Interviewer: The target is a VbhA family antitoxin from Janthinobacterium: MPDIQPPATTDIVSLDAARQRRHYIDLANAHPAWLEIKASWALEGIELVDDNAVDAGRMIAGDITYAQLINELRIKHSRQTLSDSVAL

The starting binder is an antibody Fv: VH: QVHLQQSGAELLRPGTSVKMSCKASGYTFTKYGMGWTKQRPGHGLEWIGDIFPVFDVTNYNEKFKGKATLTADKSSSTAYMQFSSLTSEDSAIYYCARRPAFSIDDPGYDYWGQGTSVTVSS VL: DIILTQDELSNPVTSGESVSISCRSSKSLVLSEGYTELNWFLQRPGQSPQLLIYLASKRYSGVSDRFSGSGSGTDFTLEISRVKAEDVGVYYCQQNLDDPPTFGGGTKLEIK

Designer: Every structure and binding outcome here comes from computation, with no experimental measurement behind it.

Interviewer: Numbering each chain sequentially, with H: and L: for the binder's heavy and light chains and no prefix for the target, what does H:p.Asn59Tyr in CDR-H2 do?

Designer: This mutant is predicted to bind more tightly and becomes the baseline. H:Asn59 rests against Thr65 alone. Tyrosine keeps that contact, reaches Met59 and hydrogen-bonds to the backbone of Ile64, although H:Val54 loses Ala33. A ring tipped with a hydroxyl seems to suit this mix of nonpolar surface and accessible backbone.

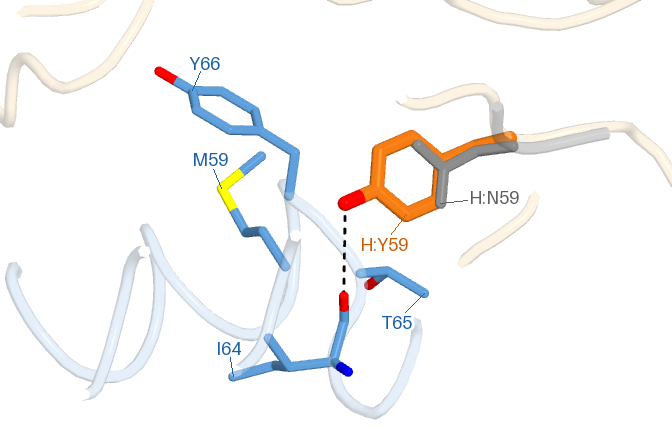
H:p.Asn59Tyr, with the old side chain in gray, the new one in orange, and target residues Met59, Ile64, Thr65 and Tyr66 in blue. Throughout, dashed lines are the polar contacts of just the one model drawn; the text counts only contacts that most of the models share.

Interviewer: What about H:p.Thr30Ile, in CDR-H1?

Designer: Predicted binding is stronger, so it joins the baseline. Threonine has no lasting contact with the target, whereas isoleucine lies against Glu36 and Ile37 on a helix. Nearby, H:Val54 regains Ala33, while it and H:Phe55 let go of Ile37. The larger, nonpolar side chain probably covers this helix better.

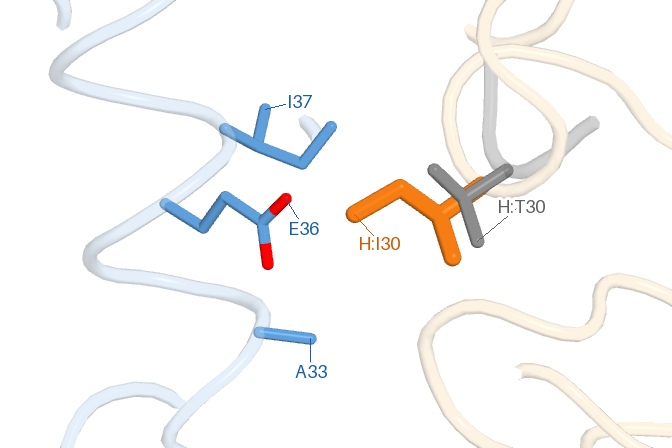
H:p.Thr30Ile beside target residues Ala33, Glu36 and Ile37.

Interviewer: How does H:p.Phe102Tyr fare in CDR-H3?

Designer: It is less likely to bind, by the model. Phenylalanine sits among Met59, Leu69 and Leu88, with a backbone hydrogen bond to Tyr66. Tyrosine keeps only Leu69 of these and meets Asp55, while L:Asp99 loses Thr65. The added hydroxyl may be hard to accommodate among hydrophobic neighbors, so phenylalanine stays.

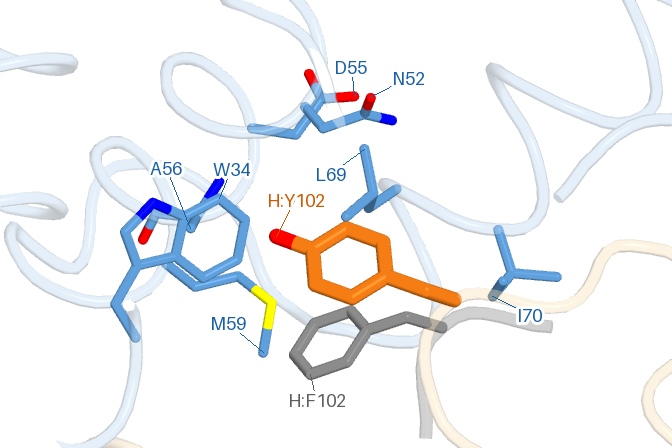
H:p.Phe102Tyr among target residues including Asp55, Met59 and Leu69.

Interviewer: And H:p.Tyr59Ser?

Designer: The mutant is predicted to bind more weakly than the baseline. Serine holds none of tyrosine's contacts with Met59, Thr65, Tyr66 or the Ile64 backbone, and L:Asp99 also comes away from Thr65. A hydroxyl apparently does little here without the ring that carries it out to the target.

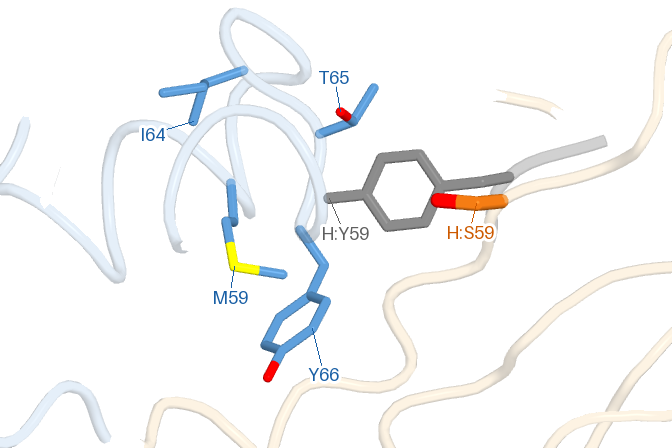
H:p.Tyr59Ser with target residues Met59, Ile64, Thr65 and Tyr66.

Interviewer: In CDR-L1, what happens with L:p.Leu31Met?

Designer: Predicted binding is weaker, and leucine is retained. It fits against Asn71, Arg74 and Ile75 along a helix, whereas methionine misses Ile75. Hydrogen bonds also disappear from L:Ser32 to Ser78, from the L:Leu97 backbone to Asn71, and from L:Asp99 to Thr65. Both side chains are hydrophobic, which suggests that leucine's branched shape matters.

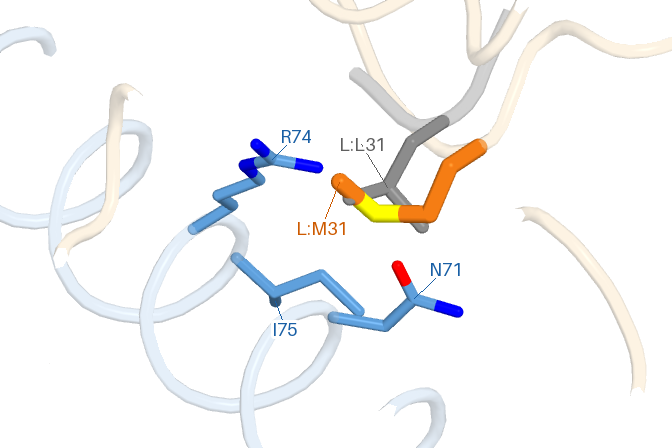
L:p.Leu31Met beside target residues Asn71, Arg74 and Ile75.

Interviewer: What does H:p.Asp106Trp do in CDR-H3?

Designer: It is predicted to bind far more weakly, so the baseline stands. H:Asp106 hydrogen-bonds through its backbone to Arg74, which tryptophan only grazes. The bonds from H:Tyr59 to Ile64 and H:Phe102 to Tyr66 go too. Since the original contact uses the backbone, I suspect the bulky ring disturbs the loop's shape. Removing a negative charge near arginine may add to the cost.

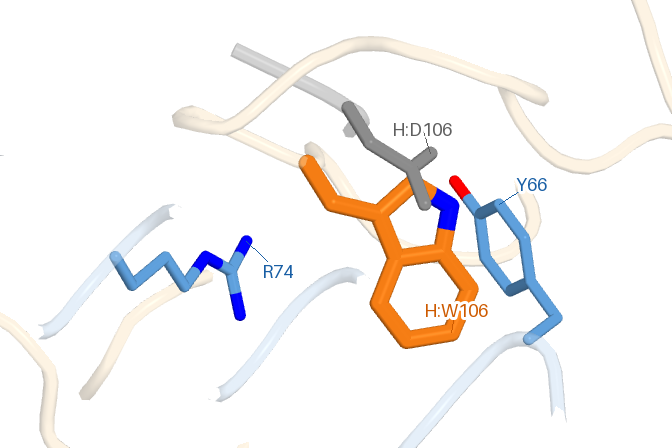
H:p.Asp106Trp with target residues Tyr66 and Arg74.

Interviewer: And H:p.Arg99Tyr, in the same loop?

Designer: By the model, this mutant is less likely to bind, and arginine stays. Either residue leans on Tyr66, so the direct contact doesn't explain the difference. Elsewhere, H:Tyr59 switches its hydrogen bond from the Ile64 backbone to that of Tyr66, H:Phe102 loses Met59, and L:Asp99 loses its bond to Thr65. Those shifts may outweigh gains such as H:Ala101 meeting Tyr66.

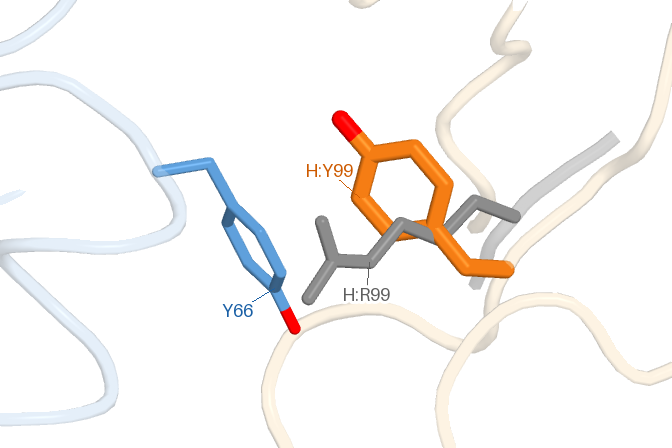
H:p.Arg99Tyr next to target residue Tyr66.

Interviewer: How about L:p.Leu31Phe?

Designer: Predicted binding is much weaker than with the baseline's leucine. Phenylalanine keeps Asn71 but loses both Arg74 and Ile75, and surrounding light-chain hydrogen bonds to Asn71, His77 and Ser78 vanish. Taken with methionine, this suggests a snug site that favors a compact branch and copes especially poorly with a rigid ring.

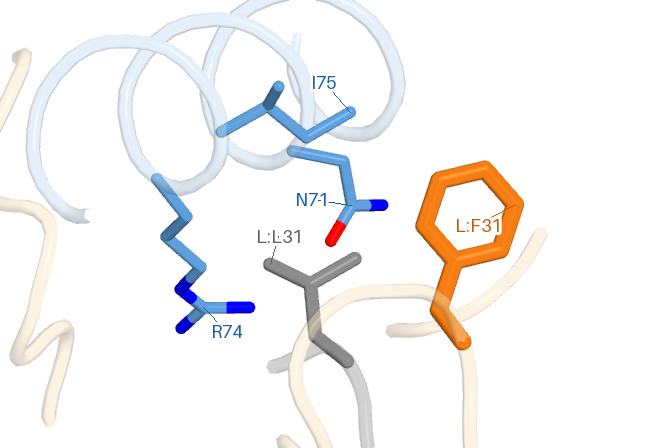
L:p.Leu31Phe with target residues Asn71, Arg74 and Ile75.

Interviewer: What comes of H:p.Ile30Arg?

Designer: The mutant is predicted to bind more weakly, so isoleucine remains. Arginine gives up the contacts with Glu36 and Ile37 and merely brushes Ser40. One might expect it to pair with Glu36, but no salt bridge appears. As with threonine, a polar side chain seems a poorer match for this patch than a hydrophobic one.

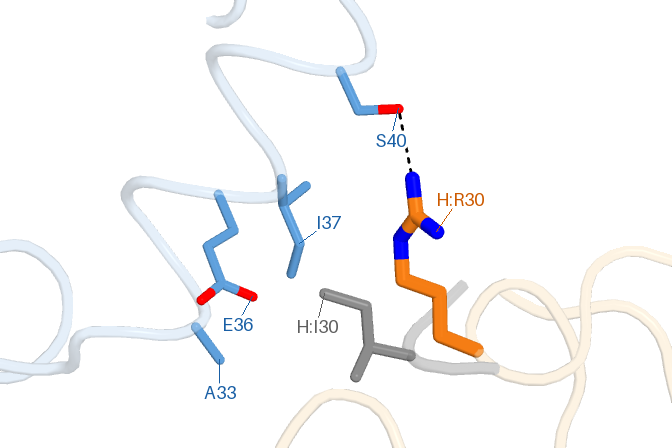
H:p.Ile30Arg near target residues Ala33, Glu36, Ile37 and Ser40.

Interviewer: What about L:p.Glu37Arg, in CDR-L1?

Designer: It is far less likely to bind, by the model, and is set aside. L:Glu37 forms a salt bridge with Arg74, while the replacement only skims Ile70 and Asn71. H:Asp105 picks up a bridge to Arg74, but H:Asp106 loses its bond there, and L:Ser32 and L:Glu33 lose theirs to Ser78. Placing like charges together probably unsettles this whole region.

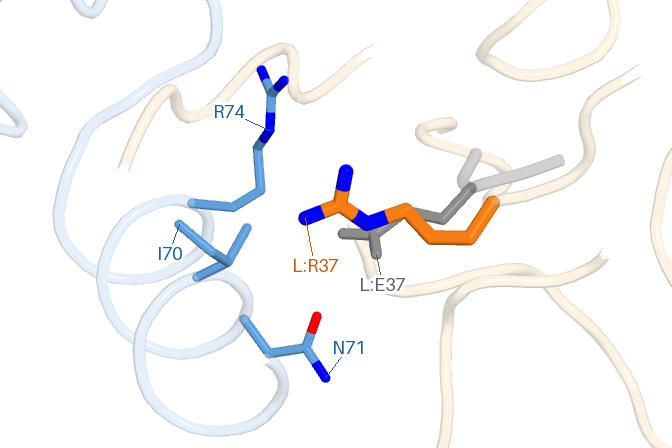
L:p.Glu37Arg with target residues Ile70, Asn71 and Arg74.

Interviewer: And H:p.Phe102Asn?

Designer: Predicted binding is far weaker than the baseline's. Asparagine preserves the backbone hydrogen bond to Tyr66 but loses the ring's contacts with Met59, Leu69 and Leu88. That points to hydrophobic burial as the main contribution here. It also fits the milder setback with tyrosine, which adds polarity but still has a ring.

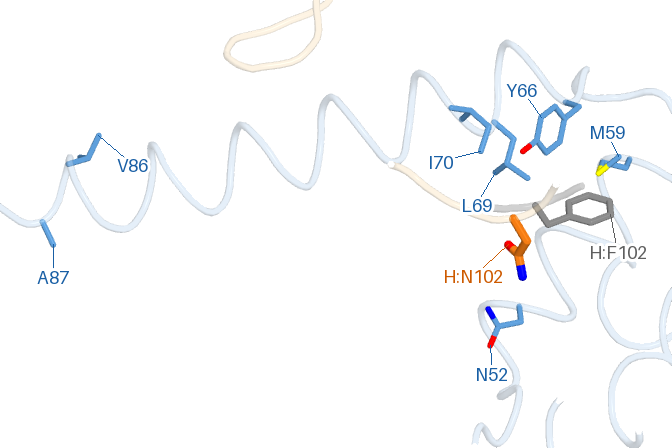
H:p.Phe102Asn among target residues including Met59, Tyr66 and Leu69.

Interviewer: What does L:p.Tyr35Gly do in CDR-L1?

Designer: This one is predicted to bind more weakly, and tyrosine is kept. Its ring lies along Arg74, and it hydrogen-bonds to His77, whereas glycine makes no stable contact. L:Leu55 now meets Arg74, but H:Ile104 stops packing against it. Removing the ring likely leaves the long arginine side chain less well covered.

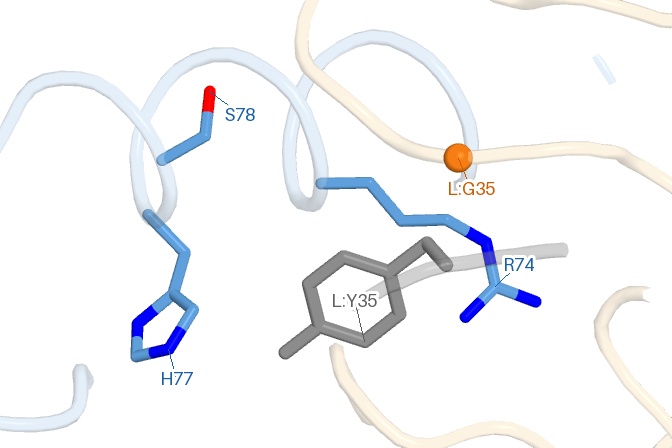
L:p.Tyr35Gly beside target residues Arg74, His77 and Ser78.

Interviewer: How does H:p.Tyr59Asn compare with the baseline?

Designer: The model makes it less likely to bind. Restoring the starting residue leaves only the Thr65 contact, without Met59, Tyr66 or the bond to the Ile64 backbone. Tyrosine stays, and its reach appears to remain useful with H:Ile30 present.

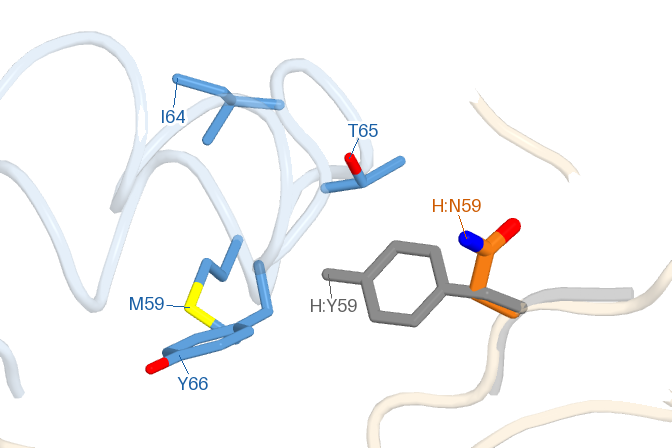
H:p.Tyr59Asn with target residues Met59, Ile64, Thr65 and Tyr66.

Interviewer: What happens with H:p.Ala101Phe, in CDR-H3?

Designer: It is predicted to bind far more tightly and becomes the new baseline. Alanine hardly reaches Tyr66 and Leu88, but phenylalanine nestles among Trp34, Ile37, Met59 and Tyr66. H:Ile30 gains Ala33, and H:Val54 gains Trp34 and Ile37, though H:Phe102 gives up Met59. The ring plausibly fills a hydrophobic hollow that a methyl group leaves mostly empty.

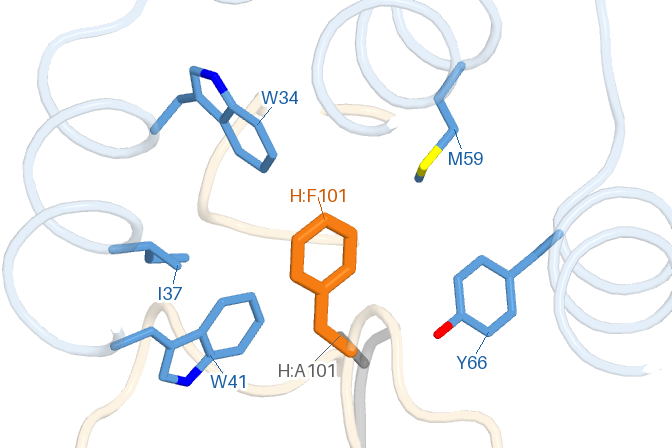
H:p.Ala101Phe among target residues Trp34, Ile37, Trp41, Met59 and Tyr66.

Interviewer: And H:p.Phe101Arg?

Designer: Predicted binding is much weaker, so phenylalanine is carried forward. Arginine trades the close fit with Trp34, Ile37, Met59 and Tyr66 for glancing contact with Trp41 and Tyr66. H:Ile30 and H:Lys74 lose Ala33, and H:Val54 loses Trp34. Size alone seems insufficient, presumably because burying a charge among these residues is costly.

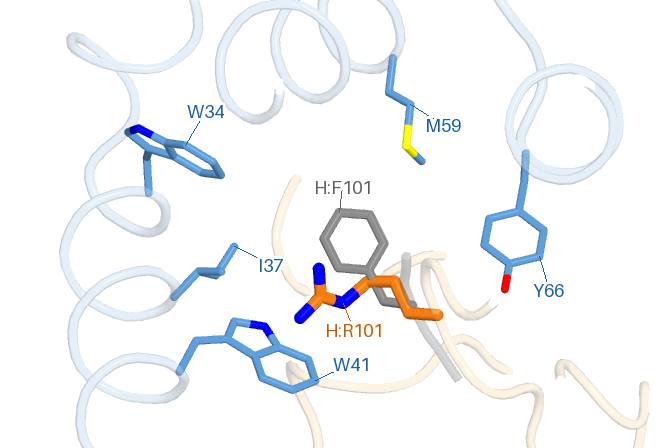
H:p.Phe101Arg with target residues Trp34, Ile37, Trp41, Met59 and Tyr66.

Interviewer: What about H:p.Ser103Asn, further along that loop?

Designer: Predicted binding is essentially unchanged, and the baseline keeps serine. Both residues have only marginal contact with Tyr66 and Ile70. The neighboring H:Phe102 picks up Leu73, to no clear benefit. Exchanging small polar side chains probably matters little where neither engages the target.

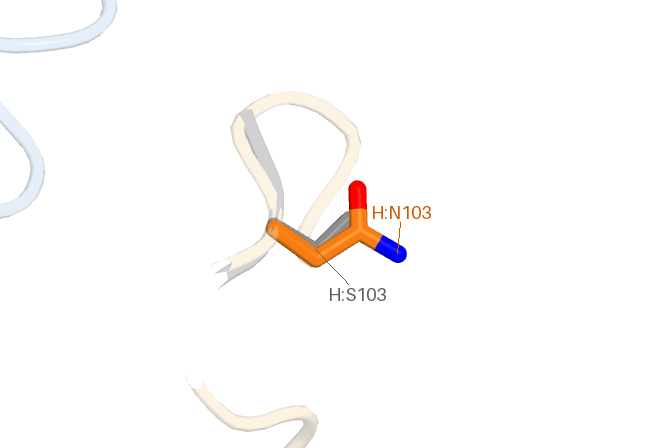
H:p.Ser103Asn, with no target residue near enough to be drawn.

Interviewer: How does L:p.Tyr35Val fare?

Designer: It is less likely to bind, by the model, so tyrosine stays. Valine scarcely reaches Arg74, where the ring lies against it, and the bonds from L:Ser32 to Ser78 and L:Asp99 to Thr65 are lost. L:Leu55 again meets Arg74. Like glycine, valine seems unable to replace tyrosine's broad, flat face.

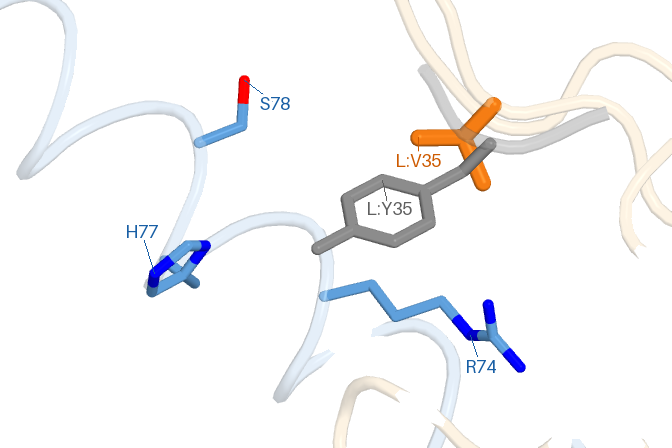
L:p.Tyr35Val beside target residues Arg74, His77 and Ser78.

Interviewer: Which design comes out best overall?

Designer: The one carrying H:p.Thr30Ile + H:p.Asn59Tyr + H:p.Ala101Phe. It is predicted to bind far more tightly than the starting antibody, with a confidently modelled interface. Its sequence is: VH: QVHLQQSGAELLRPGTSVKMSCKASGYTFIKYGMGWTKQRPGHGLEWIGDIFPVFDVTYYNEKFKGKATLTADKSSSTAYMQFSSLTSEDSAIYYCARRPFFSIDDPGYDYWGQGTSVTVSS VL: DIILTQDELSNPVTSGESVSISCRSSKSLVLSEGYTELNWFLQRPGQSPQLLIYLASKRYSGVSDRFSGSGSGTDFTLEISRVKAEDVGVYYCQQNLDDPPTFGGGTKLEIK

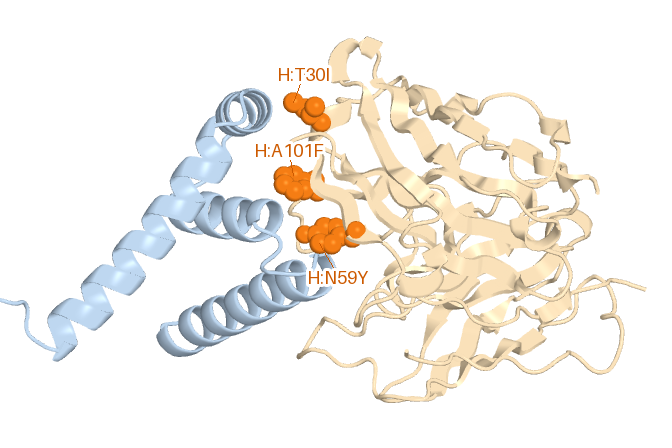
The whole final complex, with the target in pale blue, the binder in pale orange and the side chains that differ from the start as orange spheres.

Interviewer: So what does this target want from a binder?

Designer: The predictions favor a hydrophobic center built on CDR-H3. H:Phe101 occupies the space among Trp34, Ile37, Met59 and Tyr66, and in the final design H:Phe102 adjoins Trp34, Trp41 and Leu69 while its backbone bonds to Tyr66. Both positions do best with a nonpolar ring. Around them, H:Ile30 supplies a branched hydrophobic side chain against Ala33, Glu36 and Ile37, and H:Tyr59 supplies a ring long enough to bring its hydroxyl to the Ile64 backbone.

Along the helix bearing Arg74, the predictions favor keeping what the antibody starts with: the negative charge of L:Glu37, the aromatic face of L:Tyr35, the compact branch of L:Leu31 and the backbone hydrogen bond from H:Asp106.

They argue against arginine in place of H:Ile30, H:Phe101 or L:Glu37, added polarity at H:Phe102, and smaller residues at H:Tyr59 or L:Tyr35. Aromatic rings also need the right setting: they are disfavored in place of L:Leu31, H:Arg99 and H:Asp106, and are predicted to help where a short side chain leaves nonpolar target surface within reach.